Engineer: The target is lipoprotein LpqN from Mycobacteriaceae: MPAPEEVWNSSALTQFIRVSADTPRADPNGKLINEDVKGFCLVTQTIAFYRDNNSARDVFDKLAKGMRDAAGSTVTSSDGKSLVVNSEQRGTGKEVTVLRGERNMLAQVYVLPAASNEGAISVAETIFSKMNRVD

The starting minibinder is: MLRIRIEFIDDETGELVVLSFTPDKPLTAEQVKFLDAFRRENPKLAEIVGLSYTVEDGKLTNVELL

This is the structural model for those sequences.
């Protein structure tokens, strides 16, 4: 579910980072852990800044459209700032993707497999809380 | 086995830089250089991203992802 570089890489992009980790198992809250356990787990955090708020919103809308349109996806929460989408694919288990945008910043958190949405939602909230503190 | 991948856009070249590593193994000098440069050039972003680590004798220790 992570969006391809083309969508994120608008001409207004000023900063971008993606950190991902494969762990055998993420905890139920989607927090990444540094333990070697059997099974497949993937957690991805993507953070981008744009030159202005409108540019970030345009990218948000494109990402959100892709998330809503993906085969097997179900929107479980949507408001002006955030979109939470679940999907279940054969053999991979439940996925959660959280996209959040405020001002000129976007963050997307992706967790596979996710026991619930709350971990990924909490990670996205923490990213923006940290952003607000460093302003 | 924990595998970590960090991708970011180099401000000078506009190119995507990719670093992949397993934190329980020694880092190469190049990997240490990239992590140090990332933190130095992007202090605000480095604080926001949920990656915490310590570098001791060319190794990452105490690696945590949010």

Analyst: Every structure and effect on binding here comes from computation, not experiment.

Engineer: Would a mutant with I to L at position 4 beat the starting binder?

Analyst: Most likely, yes. It becomes the template, the best design so far, on which mutants are built. This first-strand residue only grazes the target, at S20 and A21 before and V19 and S20 now. Binder L65 gains packing against target Q45, but other contacts lapse, so the cause is unclear.

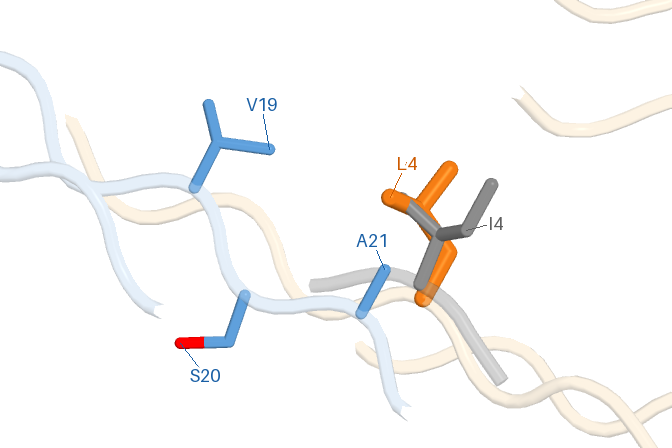
I to L at position 4, with the old side chain gray, the new one orange and target V19, S20 and A21 blue. In every panel, a dashed line is a polar contact in that particular model; the text counts only contacts that most of the models share.

Engineer: Is L to I at position 4 with L to R at position 16 worth pursuing?

Analyst: No, it is predicted to bind worse, and has no reliable pose. Binder L16, on the second strand, rests against target A3 and P4, a nonpolar patch that may suit arginine poorly. The reversal at position 4 could also contribute.

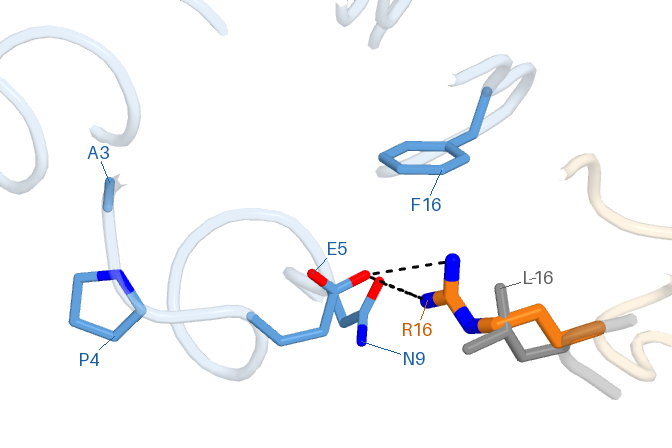
L to R at position 16, near target A3, P4 and F16.

Engineer: Does L to I at position 4 with V to A at position 49 make a stronger or weaker binder?

Analyst: Neither; it is predicted to match the template, which stays. In the first helix, V49 touches target I47 and makes a backbone hydrogen bond to target Q45. Alanine meets target I17 instead, while binder L45 gains target F16, I47 and F49, perhaps compensating.

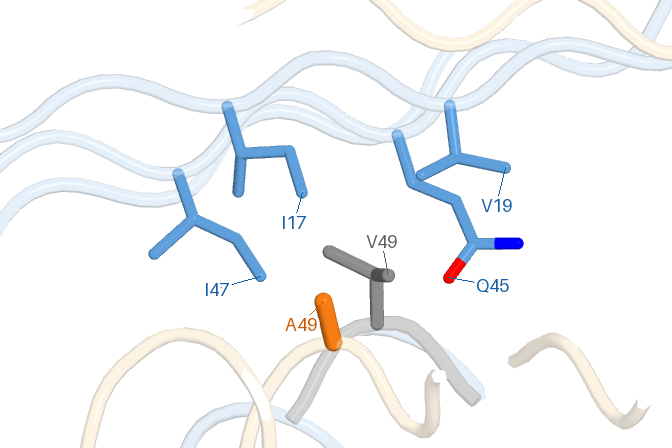
V to A at position 49, near target I17, Q45 and I47.

Engineer: What would you expect from L to A at position 45 with I to W at position 48?

Analyst: Expect much stronger binding; this becomes the template. Both sit in the first helix. Position 45 keeps target I17 but releases Q15, while position 48 goes from target I127 and M131 to Q15, I47, F49, K130 and M131. Binder N42 gains a hydrogen bond to target Q15. Alanine may let the helix settle while tryptophan covers more surface, but their effects aren't separated.

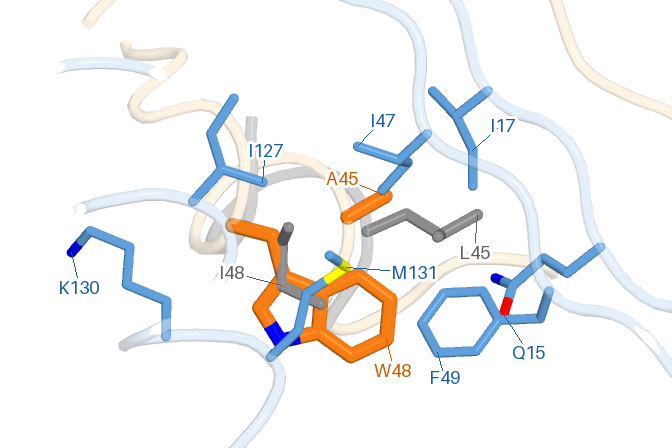
L to A at position 45 and I to W at position 48, near target I17, F49 and M131.

Engineer: Assume L to F at position 4, E to Q at position 47 and L to A at position 51. Is binding predicted to drop?

Analyst: Yes, sharply, with no dependable pose. Neutral glutamine cannot keep binder E47's salt bridge to target R133, and alanine may not reach target V19 as the loop's L51 does. Added bulk at position 4 could matter too.

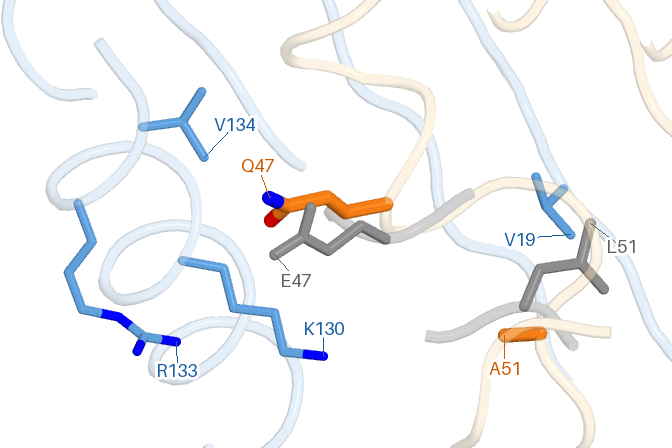
E to Q at position 47 and L to A at position 51, near target V19 and R133.

Engineer: I'm considering ordering F to V at position 8 with L to T at position 65. Better or worse?

Analyst: Far worse, by prediction. Position 8, on the first strand, trades a light touch on target F16 for packing against I17. Binder L65, in a loop, covers target V19, A21 and Q45, which the smaller, polar threonine only skims. That loss plausibly outweighs the gain.

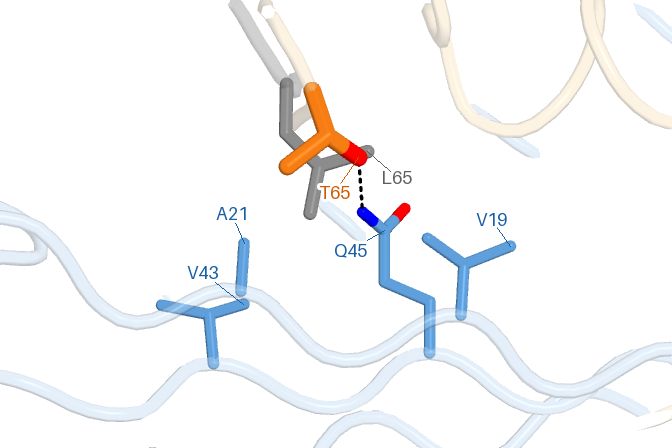
L to T at position 65, near target V19, A21 and Q45.

Engineer: Would L to I at position 4, D to E at position 11 and W to I at position 48 beat the template?

Analyst: Probably not; it is predicted to fall far short. Binder I4 meets target A21, and the loop's E11 brushes target T14. Binder I48 loses target Q15 but adds I127 and V134. The salt bridge from binder E7 to target R18 disappears, though no single substitution can be blamed.

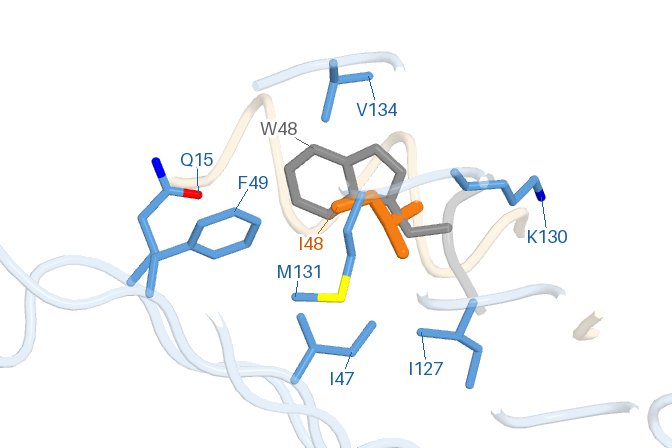
W to I at position 48, near target I47, I127 and M131.

Engineer: Is A to L at position 45 with W to L at position 48 worth pursuing?

Analyst: No, modelled binding is much worse. Binder L45 adds target F49 and binder L48 keeps most of tryptophan's partners, but binder N42 loses its hydrogen bond to target Q15. Bulk at position 45 may change how the helix sits.

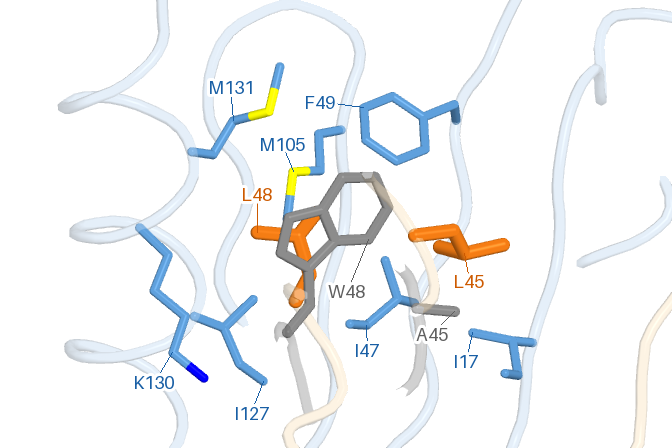
A to L at position 45 and W to L at position 48, near target I17, F49 and M105.

Engineer: Stronger or weaker with M to N at position 1, I to D at position 6 and A to I at position 45?

Analyst: Much weaker in the prediction, with an uncertain pose. Binder M1 only brushes the target. Aspartate puts charge where binder I6 grazes target R18 and V19, and isoleucine may crowd the spot where alanine meets target I17.

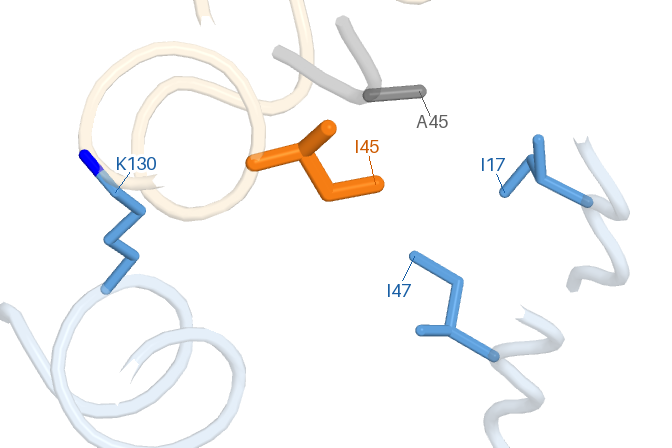
A to I at position 45, laid onto the template's pose near target I17, I47 and K130.

Engineer: What about R to E at position 5, I to L at position 6 and L to A at position 66?

Analyst: Expect far weaker binding. No trustworthy pose emerges to explain it. Binder R5 pairs with target S20 through the backbone, which glutamate could also do, and position 6 stays hydrophobic. Shortening binder L66 may sacrifice its packing against target V123 and T126.

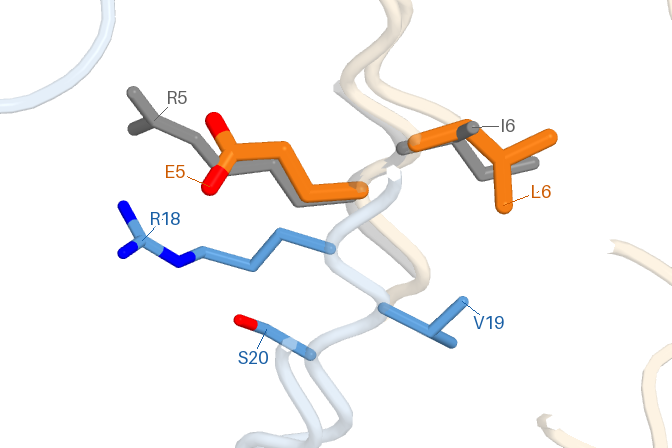
R to E at position 5 and I to L at position 6, near target R18, V19 and S20.

Engineer: Assume E to Q at position 41, P to E at position 43 and W to I at position 48. Does predicted binding drop?

Analyst: No, it's predicted to rise, making this the template. Position 41 still grazes target Q15, and position 43 still has no lasting contact. Position 48 swaps target Q15 and F49 for I127 and V134, suitable nonpolar partners. Since isoleucine also appeared in a much poorer mutant, the gain may come from removing a helix proline or the charge at position 41.

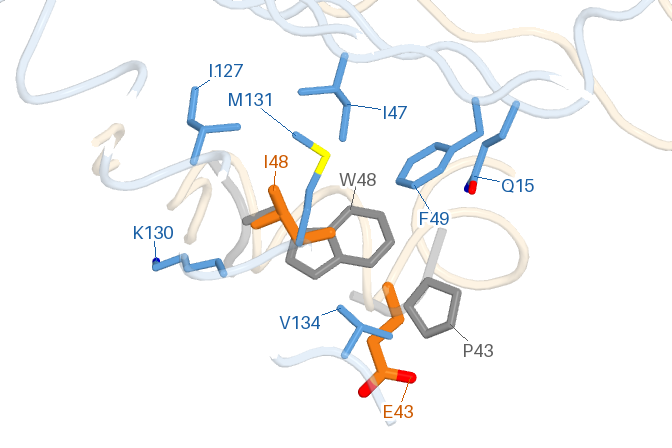
W to I at position 48 and P to E at position 43, with target I47, I127 and V134.

Engineer: If I order Q to V at position 41, is it better or worse?

Analyst: Much worse, as computed. Both residues merely brush target Q15, so local contacts explain little. Valine's branched side chain may strain the helix, and binder L66 loses target V123.

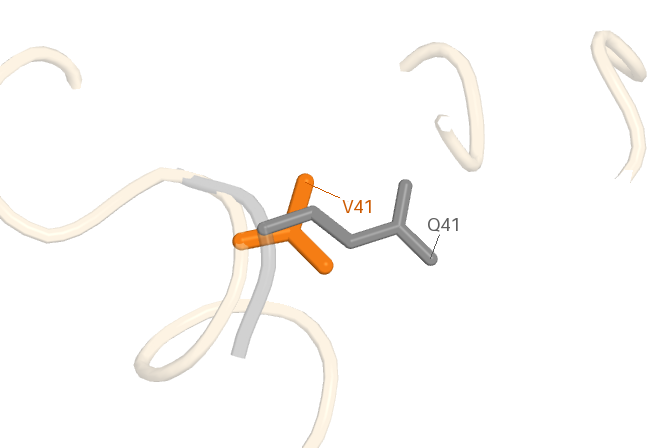
Q to V at position 41, with no target residue close enough to draw.

Engineer: Would L to F at position 4 with E to P at position 47 beat the template?

Analyst: Probably not; predicted binding falls steeply. Phenylalanine reaches target A21, but proline loses binder E47's salt bridge and backbone hydrogen bond to target K130, and the pose shifts. Proline may well distort the helix.

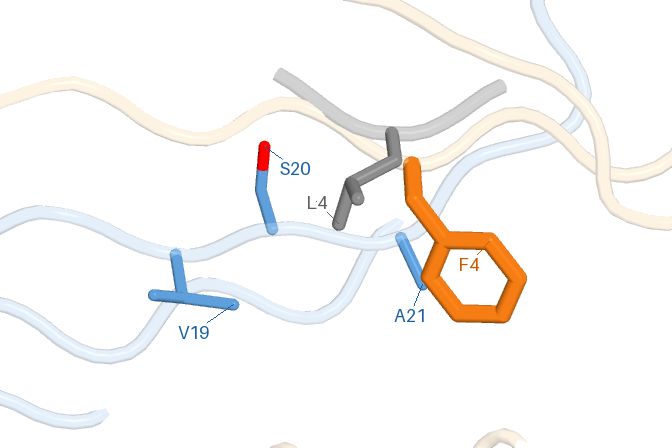
L to F at position 4, near target V19, S20 and A21.

Engineer: Are L to I at position 4, F to K at position 34 and L to V at position 60 worth pursuing together?

Analyst: Not for binding, which is predicted to be about unchanged, so the template stays. Isoleucine settles against target A21. Positions 34, in the first helix, and 60, in the fourth strand, make no stable target contact either way, which may explain their tolerance.

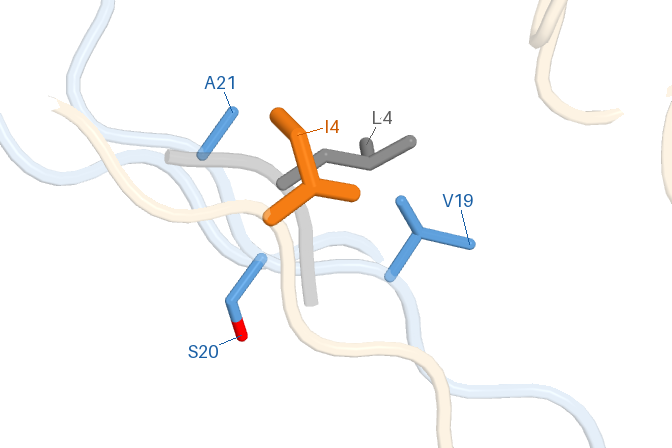
L to I at position 4, near target V19, S20 and A21.

Engineer: Is V to R at position 49 stronger or weaker?

Analyst: Far weaker, by prediction. Valine nestles against target I17, Q45 and I47, whereas arginine only skims target V19, Q45 and I47. A long, charged side chain seems ill suited to this largely nonpolar patch.

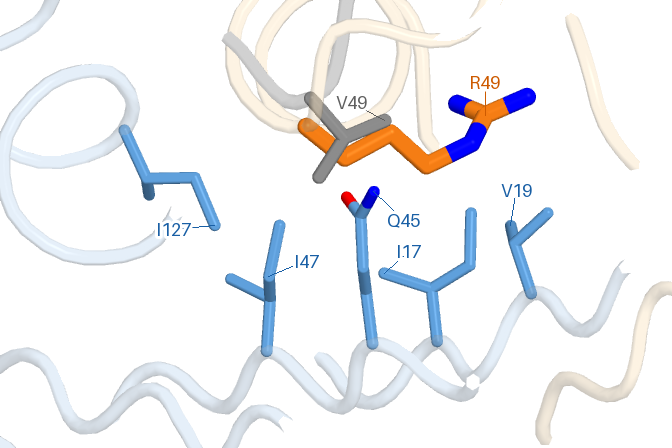
V to R at position 49, near target I17, Q45 and I47.

Engineer: What would you expect from L to P at position 66?

Analyst: Expect much weaker binding. The terminal leucine lies against V123 and T126 on the target's helix, while proline just brushes target Q45. Binder L65 also loses its packing on target Q45. Proline probably lacks the reach and flexibility needed.

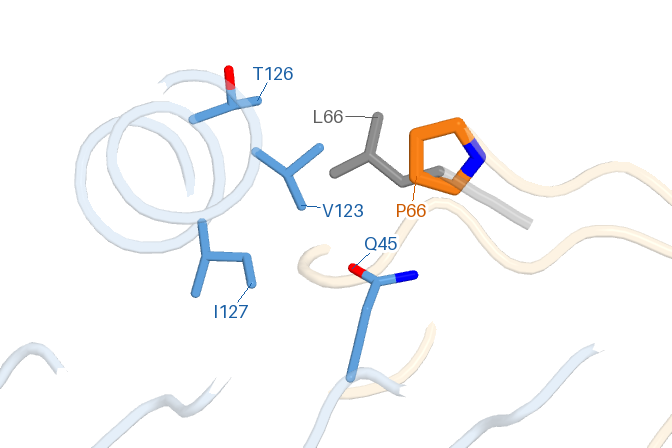
L to P at position 66, near target Q45, V123 and T126.

Engineer: Assume R to K at position 3. Is binding predicted to drop?

Analyst: No, it's predicted to stay level, and the template stands. Lysine loses arginine's packing against target D22 but keeps the positive charge and the backbone hydrogen bond to that residue, which may be what counts.

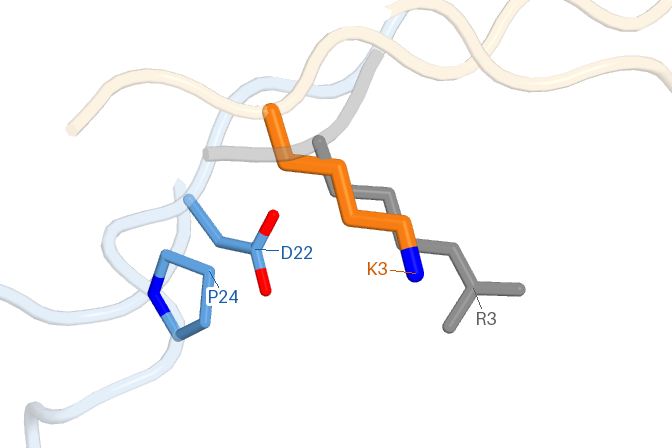
R to K at position 3, near target D22 and P24.

Engineer: Before I order L to Y at position 16 with N to F at position 42, is it better or worse?

Analyst: Predicted binding is far worse. Tyrosine keeps target F16 but loses A3 and P4. Phenylalanine cannot supply asparagine's hydrogen bond to target Q15, and leaves target I17 too. The pose shifts, and either loss could be responsible.

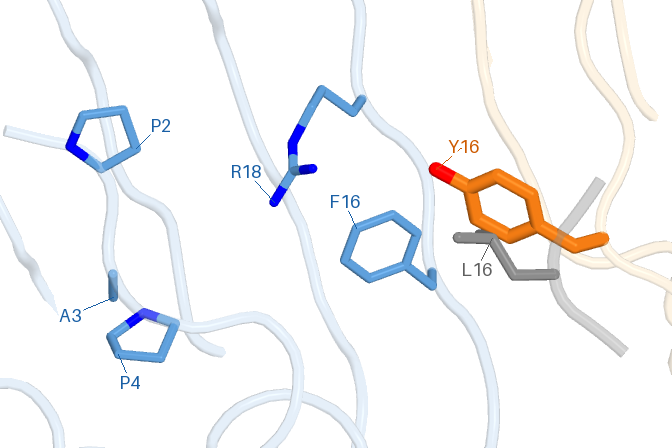
L to Y at position 16, near target A3, P4 and F16.

Engineer: Would M to Y at position 1 with R to M at position 3 beat the template?

Analyst: Probably not; they're predicted to be even. Tyrosine packs against target A21 and T23, where methionine only grazed D22 and T23. Binder M3 retains the backbone bond to target D22, suggesting that charge is dispensable there.

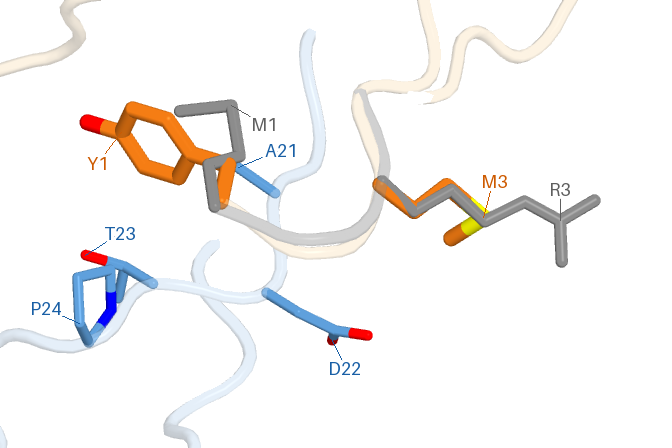
M to Y at position 1 and R to M at position 3, near target A21, D22 and T23.

Engineer: Which design comes out best?

Analyst: The template carrying L4, Q41, E43 and A45, predicted to bind far better than the start: MLRLRIEFIDDETGELVVLSFTPDKPLTAEQVKFLDAFRRQNEKAAEIVGLSYTVEDGKLTNVELL

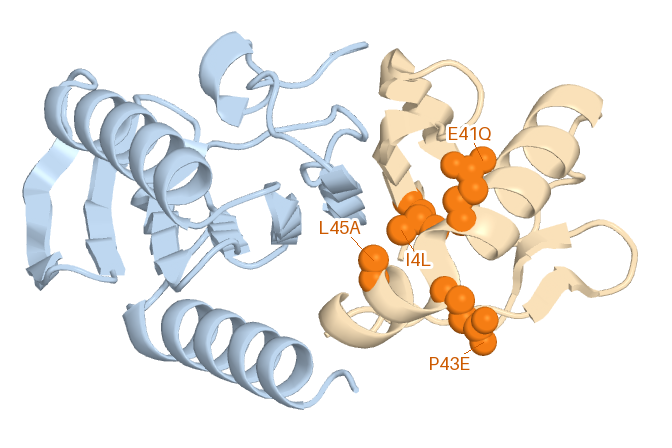
The final complex, with the target pale blue, the binder pale orange and side chains that differ from the start as orange spheres.

Engineer: What does this target want from a binder?

Analyst: The predictions favor a strand whose positions 3, 5, 7 and 9 pair through the backbone with target D22, S20, R18 and F16, with binder E7 adding a salt bridge to target R18.

In the binder's helix, they favor glutamine over valine at 41, asparagine at 42 bonding to target Q15, a small residue at 45 against target I17, and glutamate at 47 beside target K130. Hydrophobic side chains at 48 and 49 cover target I17, I47, I127 and M131. Leucines at 16, 51, 65 and 66 extend the packing to target A3, P4, V19 and V123.

Many of these preferences are inferred from combined substitutions. The clearest things to avoid, each predicted to be very costly alone, are valine at 41, arginine at 49 and proline at 66.